Designing a minibinder for the CheW-like domain of CheA

The target is the CheW-like domain of the chemotaxis protein CheA from Borreliella burgdorferi. The site is a patch of strands and loops, with nonpolar side chains, several lysines and backbone groups available for hydrogen bonding.

Target sequence: IIQGLLVKSGSETYVIPLNNVLETHRITEHDIKLLENYHEVYNLRDEVISVLRLDKLFNITRDDSLIEKFLIVVNTSNMKIAIVVDSILGEEDFVVKPIKDKFSSSAGIVGATTLGNGKVVLIIDVFKLFDLQKDTKE

Starting binder, 88 residues: GIIYDPDGKGLVYYGDDVVHNGITYRPYAEVFPDGDGKLIFRLFVETADEIYVVTLSEDEVADLTNRYSPEETAEILANRFLKEVLNQ

Here is the predicted structure of the unmutated complex.
């Protein structure tokens, strides 16, 4: 059992483990700065934090209808990163099940859980998200 | 292409439990558009201890998507994946 944030990106729902979440912010696109090397960053007070967009990482249709989105600051091994999602649905406890995946489609995923309504939701591995960005840059 | 509900819910298929060798398996599938607007079919088989998953693009299953609705395609694919899991 883990505590996690239930988050939405496009039509898809994911869980971000709460033990790595430092803080959350409601943002607009004006809060995100694009660097010349196409990296996106967010100024968190005096800190510049790399931004990763969940829809882009998982190749999901971007919901351009939203004026506001949410930025979730997570702590990885050595650094903070910011994950952008469309909305935060809530905080719950989840029973984690291991994934059997024959095609490496579970990159960036630690497991899955089943919600009370029978929906299956994937649980994000925050430590591997930055590596996913590196692999898609080329 | 499929137009999503503005509430962001994708199409979901809830399969019926199947018992095989004392283990209960539940097929489940979801359909959502990728970054190019093409459909992705994410197929699951749930057990008490673990969940099997495979992800298929619209192009990988074009023979089905050219003939069937997304709902029908998801059901067909989920049940095929269930049979694969049972026969491993």
């Amino acid at each position: 059992i883990i505590q996690g944030l239930l988050v939405k990106s496009g039509s898809e729902t994911y869980v971000i483990p709460l033990n790595n979440v430092l803080e959350t912010h409601r943002i607009t696109e004006h809060d995100i700065k694009l660097l010349e090397n196409y990296h996106e960053v967010y100024n968190l007070r005096d800190e510049v934090i790399s931004v990763l967009r969940l829809d882009k990482l998982f190749n999901i249709t971007r919901d351009d209808s939203l004026i506001e989105k949410f930025l979730i600051v997570v702590n990885t091994s050595n650094m903070k990163i910011a994950i952008v999602v469309d909305s935060i649905l809530g905080e719950e406890d989840f029973v984690v099940k291991p994934i059997k995946d024959k095609f490496s489609s579970s990159a960036g995923i630690v497991g899955a859980t089943t919600l009370g309504n029978g929906k299956v939701v994937l649980i994000i591995d925050v430590f591997k998200l930055f590596d996913l960005q590196k692999d898609t840059k080329e | 292409g499929i137009i999503y509900d503005p509430d962001g819910k994708g199409l979901v298929y809830y399969g019926d439990d199947v018992v095989h060798n004392g283990i209960t398996y539940r097929p489940y599938a979801e359909v959502f558009p990728d970054g190019d607007g093409k459909l992705i079919f994410r197929l699951f088989v749930e057990t008490a201890d673990e969940i099997y998953v495979v992800t298929l693009s619209e192009d990988e299953v074009a023979d089905l998507t050219n003939r069937y609705s997304p709902e029908e395609t998801a059901e067909i694919l989920a049940n095929r994946f269930l049979k694969e899991v049972l026969n491993q």

All structures and binding changes here are computed, not measured. Each step mutates the baseline, meaning the best design so far, and is compared with it.

How is Y28I expected to affect binding relative to the starting design?

Prediction: Binding is likely impaired, so the start remains the baseline. On binder strand 4, Tyr28 lies against target Lys119 and Val120 and hydrogen bonds to the Val120 backbone. Isoleucine only grazes target Gly118 and Val120, and binder Arg26 loses its bond to Gly118. A branched, nonpolar side chain may fit poorly beside this stretch of backbone.

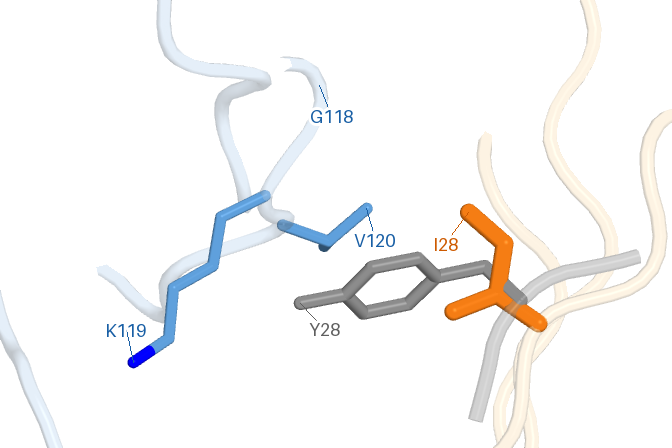
Y28I beside target Gly118, Lys119 and Val120, with the old side chain gray, the new one orange and target residues blue. Here and below, any dashes link polar atoms that lie close in one sampled model; a bond that most other predictions lack is treated as absent in the text.

If you try F44W, what would you anticipate for binding?

Prediction: A large decline, and the mutation is dropped. Binder Phe44, on strand 5, rests on target Val120 and Leu122. With tryptophan, the complex cannot be modelled reliably. The larger ring may be too bulky for this nonpolar patch.

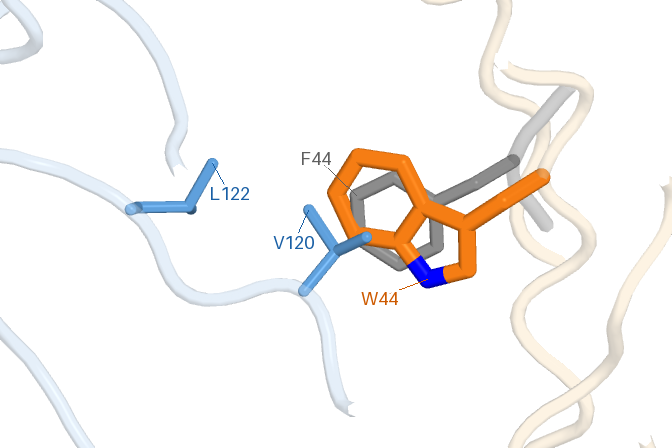
F44W with target Val120 and Leu122.

Is D7Y predicted to strengthen or weaken binding?

Prediction: It weakens binding greatly and is not kept. Binder Asp7 sits in a loop, brushing target Lys8. Tyrosine finds no lasting partner, and the binder shifts to a pose in which its first residues meet target Leu89, Glu91 and Glu92. Contacts with target Gly118 and Lys119 are lost.

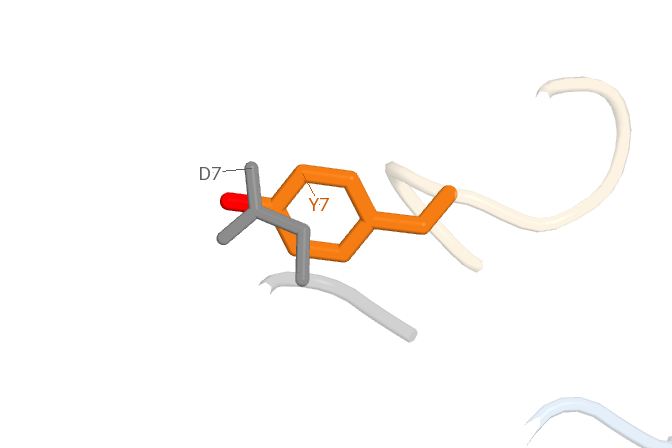
D7Y, with the old binder laid onto the new pose and no target residue near enough to draw.

Suppose Y4K/F32I/P33K is present. Would the design be a poorer binder?

Prediction: Yes, a much poorer one, and the baseline stands. On binder strand 4, Phe32 leans on target Glu12, and Pro33 pairs with the backbone of target Thr61. Binder Tyr4 has no consistent contact. The variant's placement is uncertain, and no single mutation can be blamed.

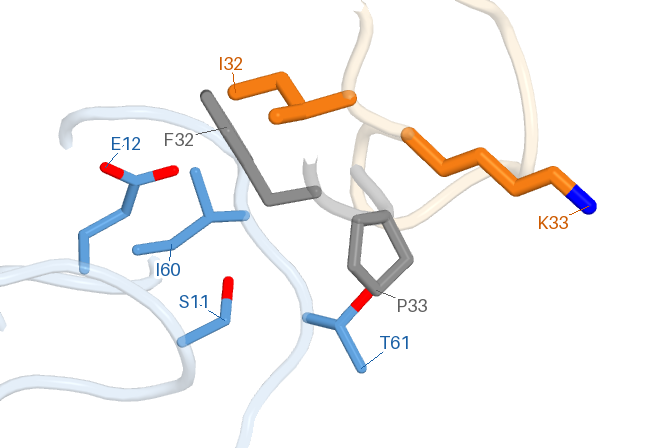
F32I/P33K with target Ser11, Glu12, Ile60 and Thr61.

How should Y4Q/Y14T/E30H compare with the baseline?

Prediction: Binding is likely impaired, and all three are dropped. Binder His30 replaces a like-charge pairing with a hydrogen bond to target Glu12. However, binder Thr14 loses the tyrosine's contact with target Gly118, and binder Phe44 leaves target Leu122. Position 4 still has no steady partner. The losses may outweigh the new bond.

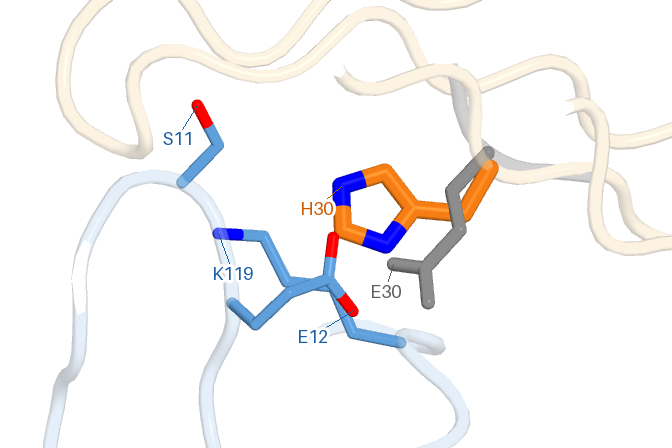
E30H with target Ser11, Glu12 and Lys119.

What would you anticipate from R26Y?

Prediction: A steep decline in binding, so arginine stays. From binder strand 4, Arg26 hydrogen bonds to the backbone of target Gly118. The variant yields no trustworthy arrangement of the chains. A rigid ring probably cannot stand in for arginine's long, flexible reach.

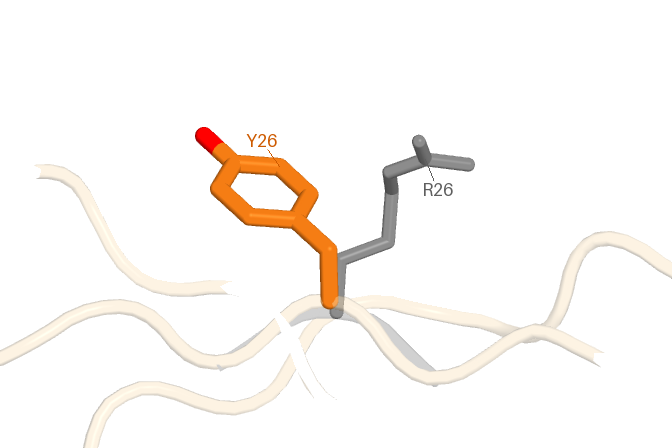
R26Y, with the old binder overlaid on the new pose and no target residue within drawing distance.

Does D7Q strengthen or weaken modelled binding?

Prediction: It weakens binding and is set aside. Where binder Asp7 only skims target Lys8, Gln7 bonds to it through its own backbone. Farther away, binder Pro33 loses its backbone pairing with target Thr61, and binder Asp34 stops resting on target Asn59. The local gain may come at that edge's expense.

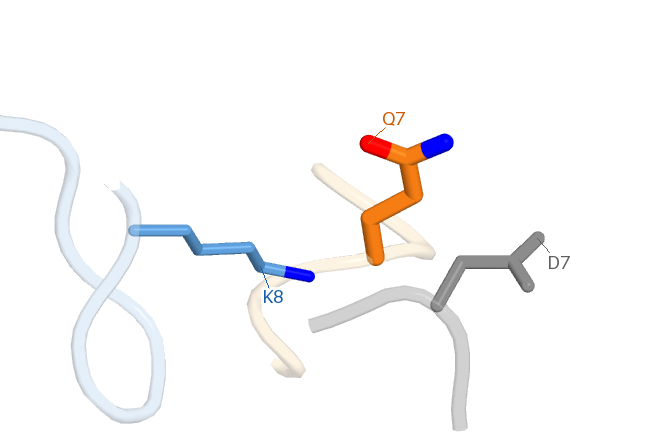
D7Q with target Lys8.

Suppose the design carries E30Q/P33K/T55S. Would it bind more poorly?

Prediction: Yes, far more poorly, and none is kept. Binder Gln30 removes a negative charge near target Glu12, Lys33 replaces the proline against target Thr61, and binder Thr55 has no steady contact to lose. No dependable pose emerges. Both combinations containing P33K fare badly, which casts suspicion on it without isolating it.

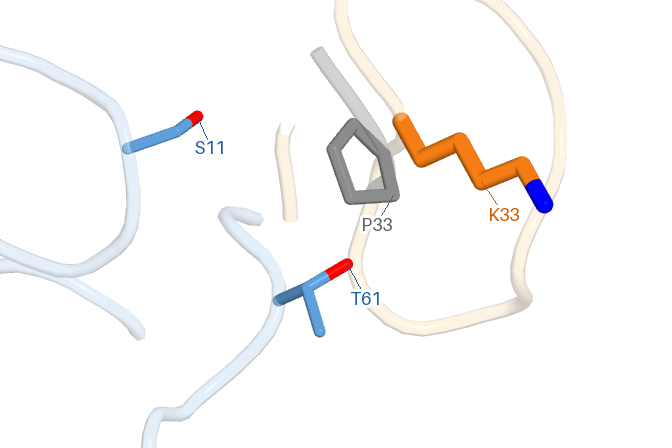
P33K with target Ser11 and Thr61.

What is the expected outcome of Y28S relative to the baseline?

Prediction: Binding is likely improved, and Y28S enters the baseline. Serine gives up the tyrosine's packing and hydrogen bond, only grazing target Val120. Meanwhile, binder Val12 and Tyr14 settle against target Lys119, and binder Asp5 forms a salt bridge with target Lys8. Since isoleucine does worse here, a small polar residue may be what lets its neighbours close in.

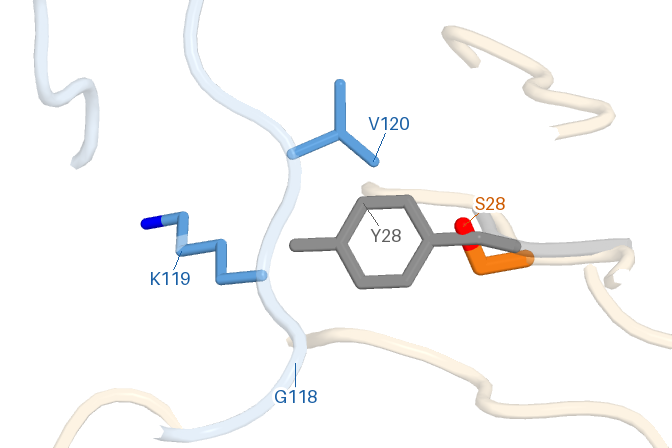
Y28S with target Gly118, Lys119 and Val120.

If you try G10S/Y14V/V54A, what happens to binding?

Prediction: Essentially no change, so the baseline holds. Like the glycine before it, binder Ser10 makes only glancing contact. Binder Val14 keeps target Gly118 but loses Lys119, and binder position 54 trades target Phe103 for Lys102. A new salt bridge from binder Glu30 to target Lys119 may offset lost backbone bonds to target Thr61.

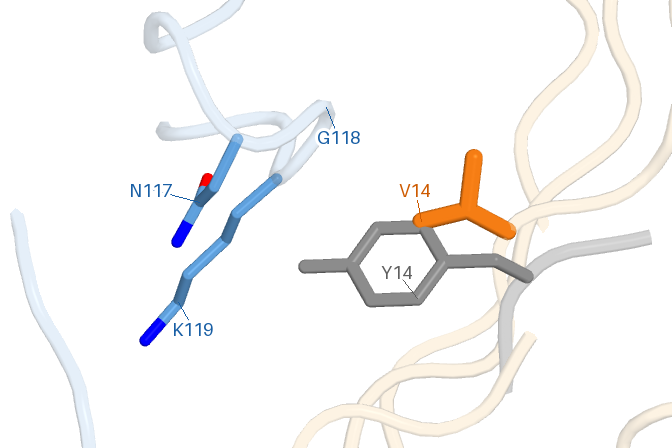
Y14V with target Asn117, Gly118 and Lys119.

Is D5E/E30N/V53M predicted to strengthen or weaken binding?

Prediction: It strengthens binding slightly, and all three carry forward. The binder's longer Glu5 forms salt bridges with target Lys119 as well as Lys8. Binder Asn30 removes the like charge beside target Glu12 and hydrogen bonds to both Glu12 and the target's Val120 backbone. On binder strand 6, Met53 retains target Ile99 and Lys100 while reaching Asp101 and Leu122. Any of these could contribute.

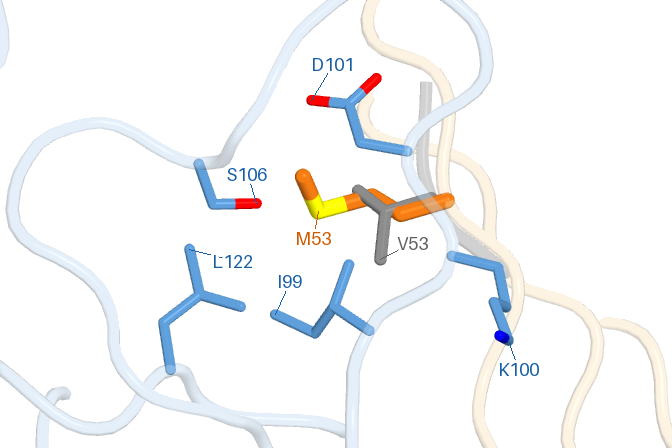
V53M with target Ile99, Lys100, Asp101, Ser106 and Leu122.

Suppose G10S is added alone. Would the binder be poorer?

Prediction: No, about as good as before, and glycine stays. Serine turns the binder loop's light touch on target Ser11 into a hydrogen bond, but binder Asp7 loses its own bond to Ser11. One interaction appears to replace another.

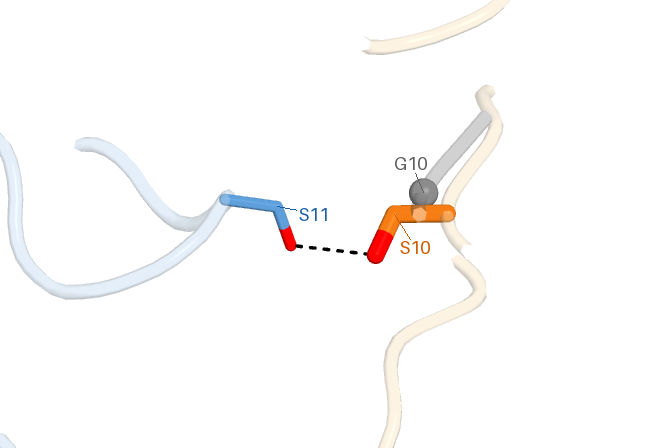
G10S with target Ser11.

How is F32K expected to compare with the baseline?

Prediction: Binding is likely impaired, so phenylalanine remains. Binder Lys32 still lies against target Glu12, adding a salt bridge to it and contact with target Ile60. However, binder Asn30 loses its hydrogen bond to Glu12. The charge pair may not repay the loss of a broad aromatic face.

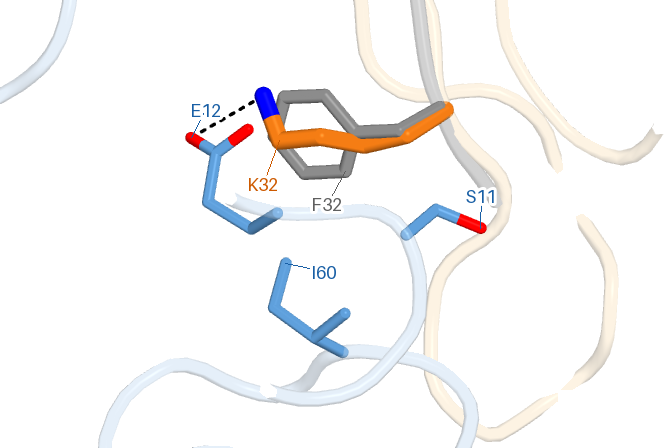
F32K with target Ser11, Glu12 and Ile60.

What outcome would you anticipate with P33L?

Prediction: A slight improvement in binding, and P33L joins the baseline. Like proline, binder Leu33 sits against target Thr61 and pairs with its backbone. Elsewhere, binder Glu5 and Lys9 gain contacts with target Ser11. Leucine may suit a strand better, though the local contacts do not explain the gain.

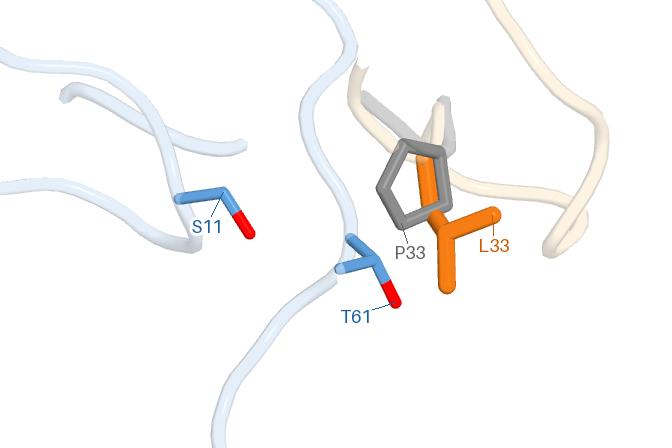
P33L with target Ser11 and Thr61.

With binder Leu33 in place, does F32K strengthen or weaken predicted binding?

Prediction: It weakens binding again and is dropped. Binder Phe32 now touches both target Glu12 and Ile60. Lysine keeps both and adds the salt bridge, but binder Glu5, Asp7 and Lys9 lose contacts with target Ser11. A setback in both backgrounds suggests that the ring itself matters.

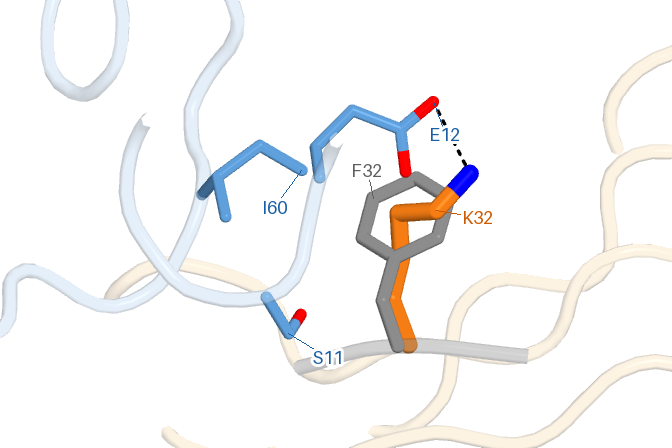
F32K beside target Ser11, Glu12 and Ile60.

Suppose D7Y is made in this baseline. Would the binder be poorer?

Prediction: Yes, a poorer one, so aspartate stays. Binder Asp7 hydrogen bonds to target Ser11. Tyrosine instead reaches target Lys8, Gly10 and Leu66 and bonds to target Asp63 and Asp86. Binder Lys9 and Gly10 lose their backbone bonds to Ser11, suggesting that the ring pulls the loop out of position.

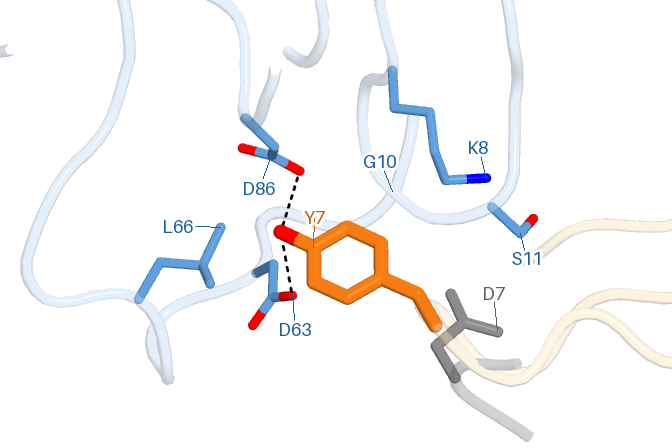
D7Y with target Lys8, Gly10, Ser11, Asp63, Leu66 and Asp86.

What is expected of F32Y relative to the baseline?

Prediction: Binding is likely comparable, and the baseline is unchanged. Binder Tyr32 covers target Glu12 and Ile60 just as phenylalanine does. The shared ring seems to do the work, with little added by the hydroxyl.

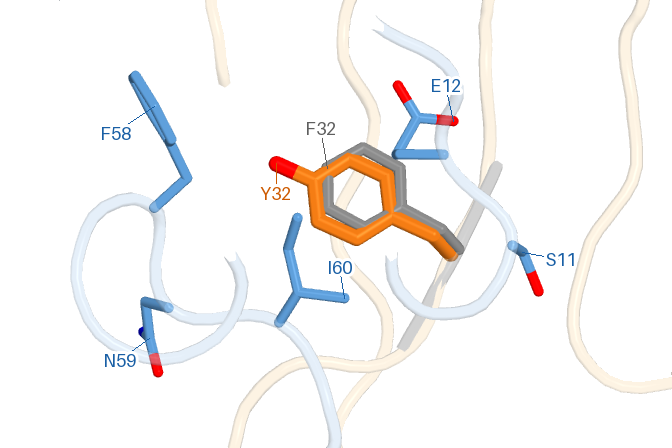
F32Y with target Ser11, Glu12, Phe58, Asn59 and Ile60.

If you try R42V, what would you anticipate?

Prediction: Essentially no change in binding, and arginine is retained. On binder strand 5, Arg42 forms a salt bridge with target Glu12 and touches target Leu122. Valine holds neither. The contacts do not explain this tolerance, although salt bridges can contribute little once the cost of shedding water is paid.

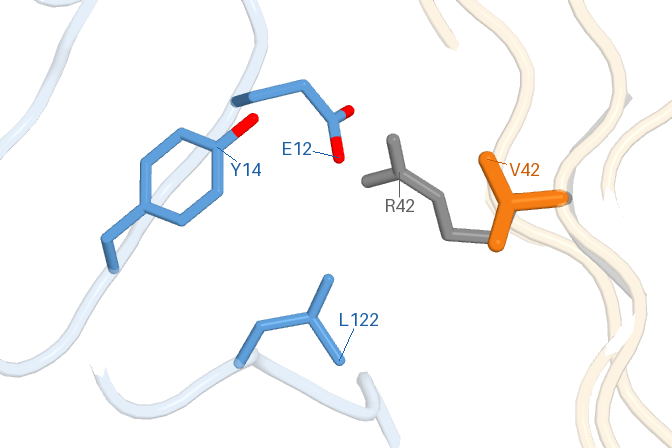
R42V with target Glu12, Tyr14 and Leu122.

Is F32R predicted to strengthen or weaken binding?

Prediction: It weakens binding and is not kept. Binder Arg32 preserves the ring's contacts with target Glu12 and Ile60, adding a salt bridge to Glu12 and a bond to the target's Ser11 backbone. It also brings positive charge near target Lys119, and the binder loop loses contacts with Ser11. As with lysine, charge seems a poor substitute for the ring.

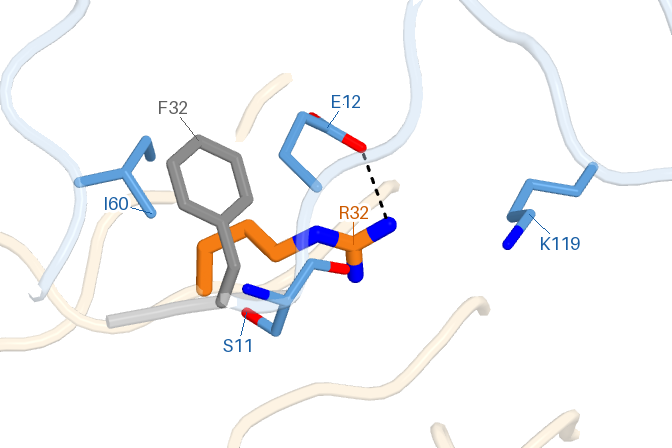
F32R with target Ser11, Glu12, Ile60 and Lys119.

Which design ranks best overall?

It carries D5E/Y28S/E30N/P33L/V53M. Its interface is modelled with confidence, and its predicted binding is far better than that of the start.

Final sequence: GIIYEPDGKGLVYYGDDVVHNGITYRPSANVFLDGDGKLIFRLFVETADEIYMVTLSEDEVADLTNRYSPEETAEILANRFLKEVLNQ

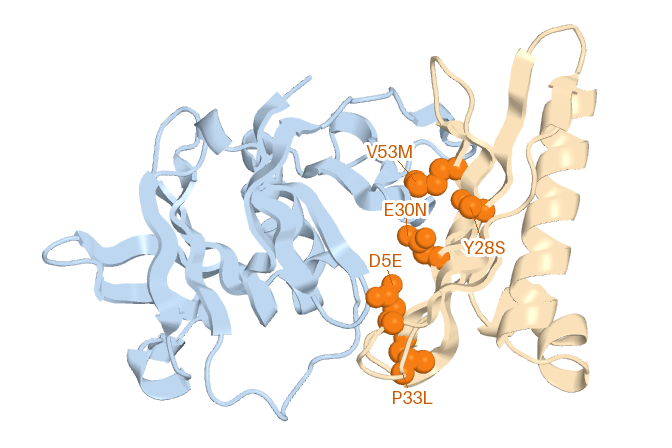
The whole final complex, with the target pale blue, the binder pale orange and side chains that differ from the start as orange spheres.

What does this target want from a binder?

The predictions favor backbone pairing along two edges: binder residues 33 to 35 with target Asn59 and Thr61, and binder residues 51 and 53 with target Pro98 and Lys100. Binder Phe44, Ile51 and Met53 supply nonpolar cover for target Ile99, Ala112, Val120 and Leu122.

On binder strand 4, they favor arginine at 26, a small polar residue at 28, an aromatic ring at 32 and, slightly, leucine at 33. Binder Asp7 suits the loop beside target Ser11. Glutamate at binder position 5, a neutral amide at 30 and methionine at 53 are supported only as a group, while position 10 tolerates serine and 42 tolerates valine.

In the binder, the predictions disfavor tryptophan at 44, tyrosine at 26, isoleucine at 28, tyrosine or glutamine at 7, positive charge at 32 and possibly lysine at 33. A new salt bridge or hydrogen bond does not by itself improve predicted binding, so each must be weighed against what the rest of the interface gives up.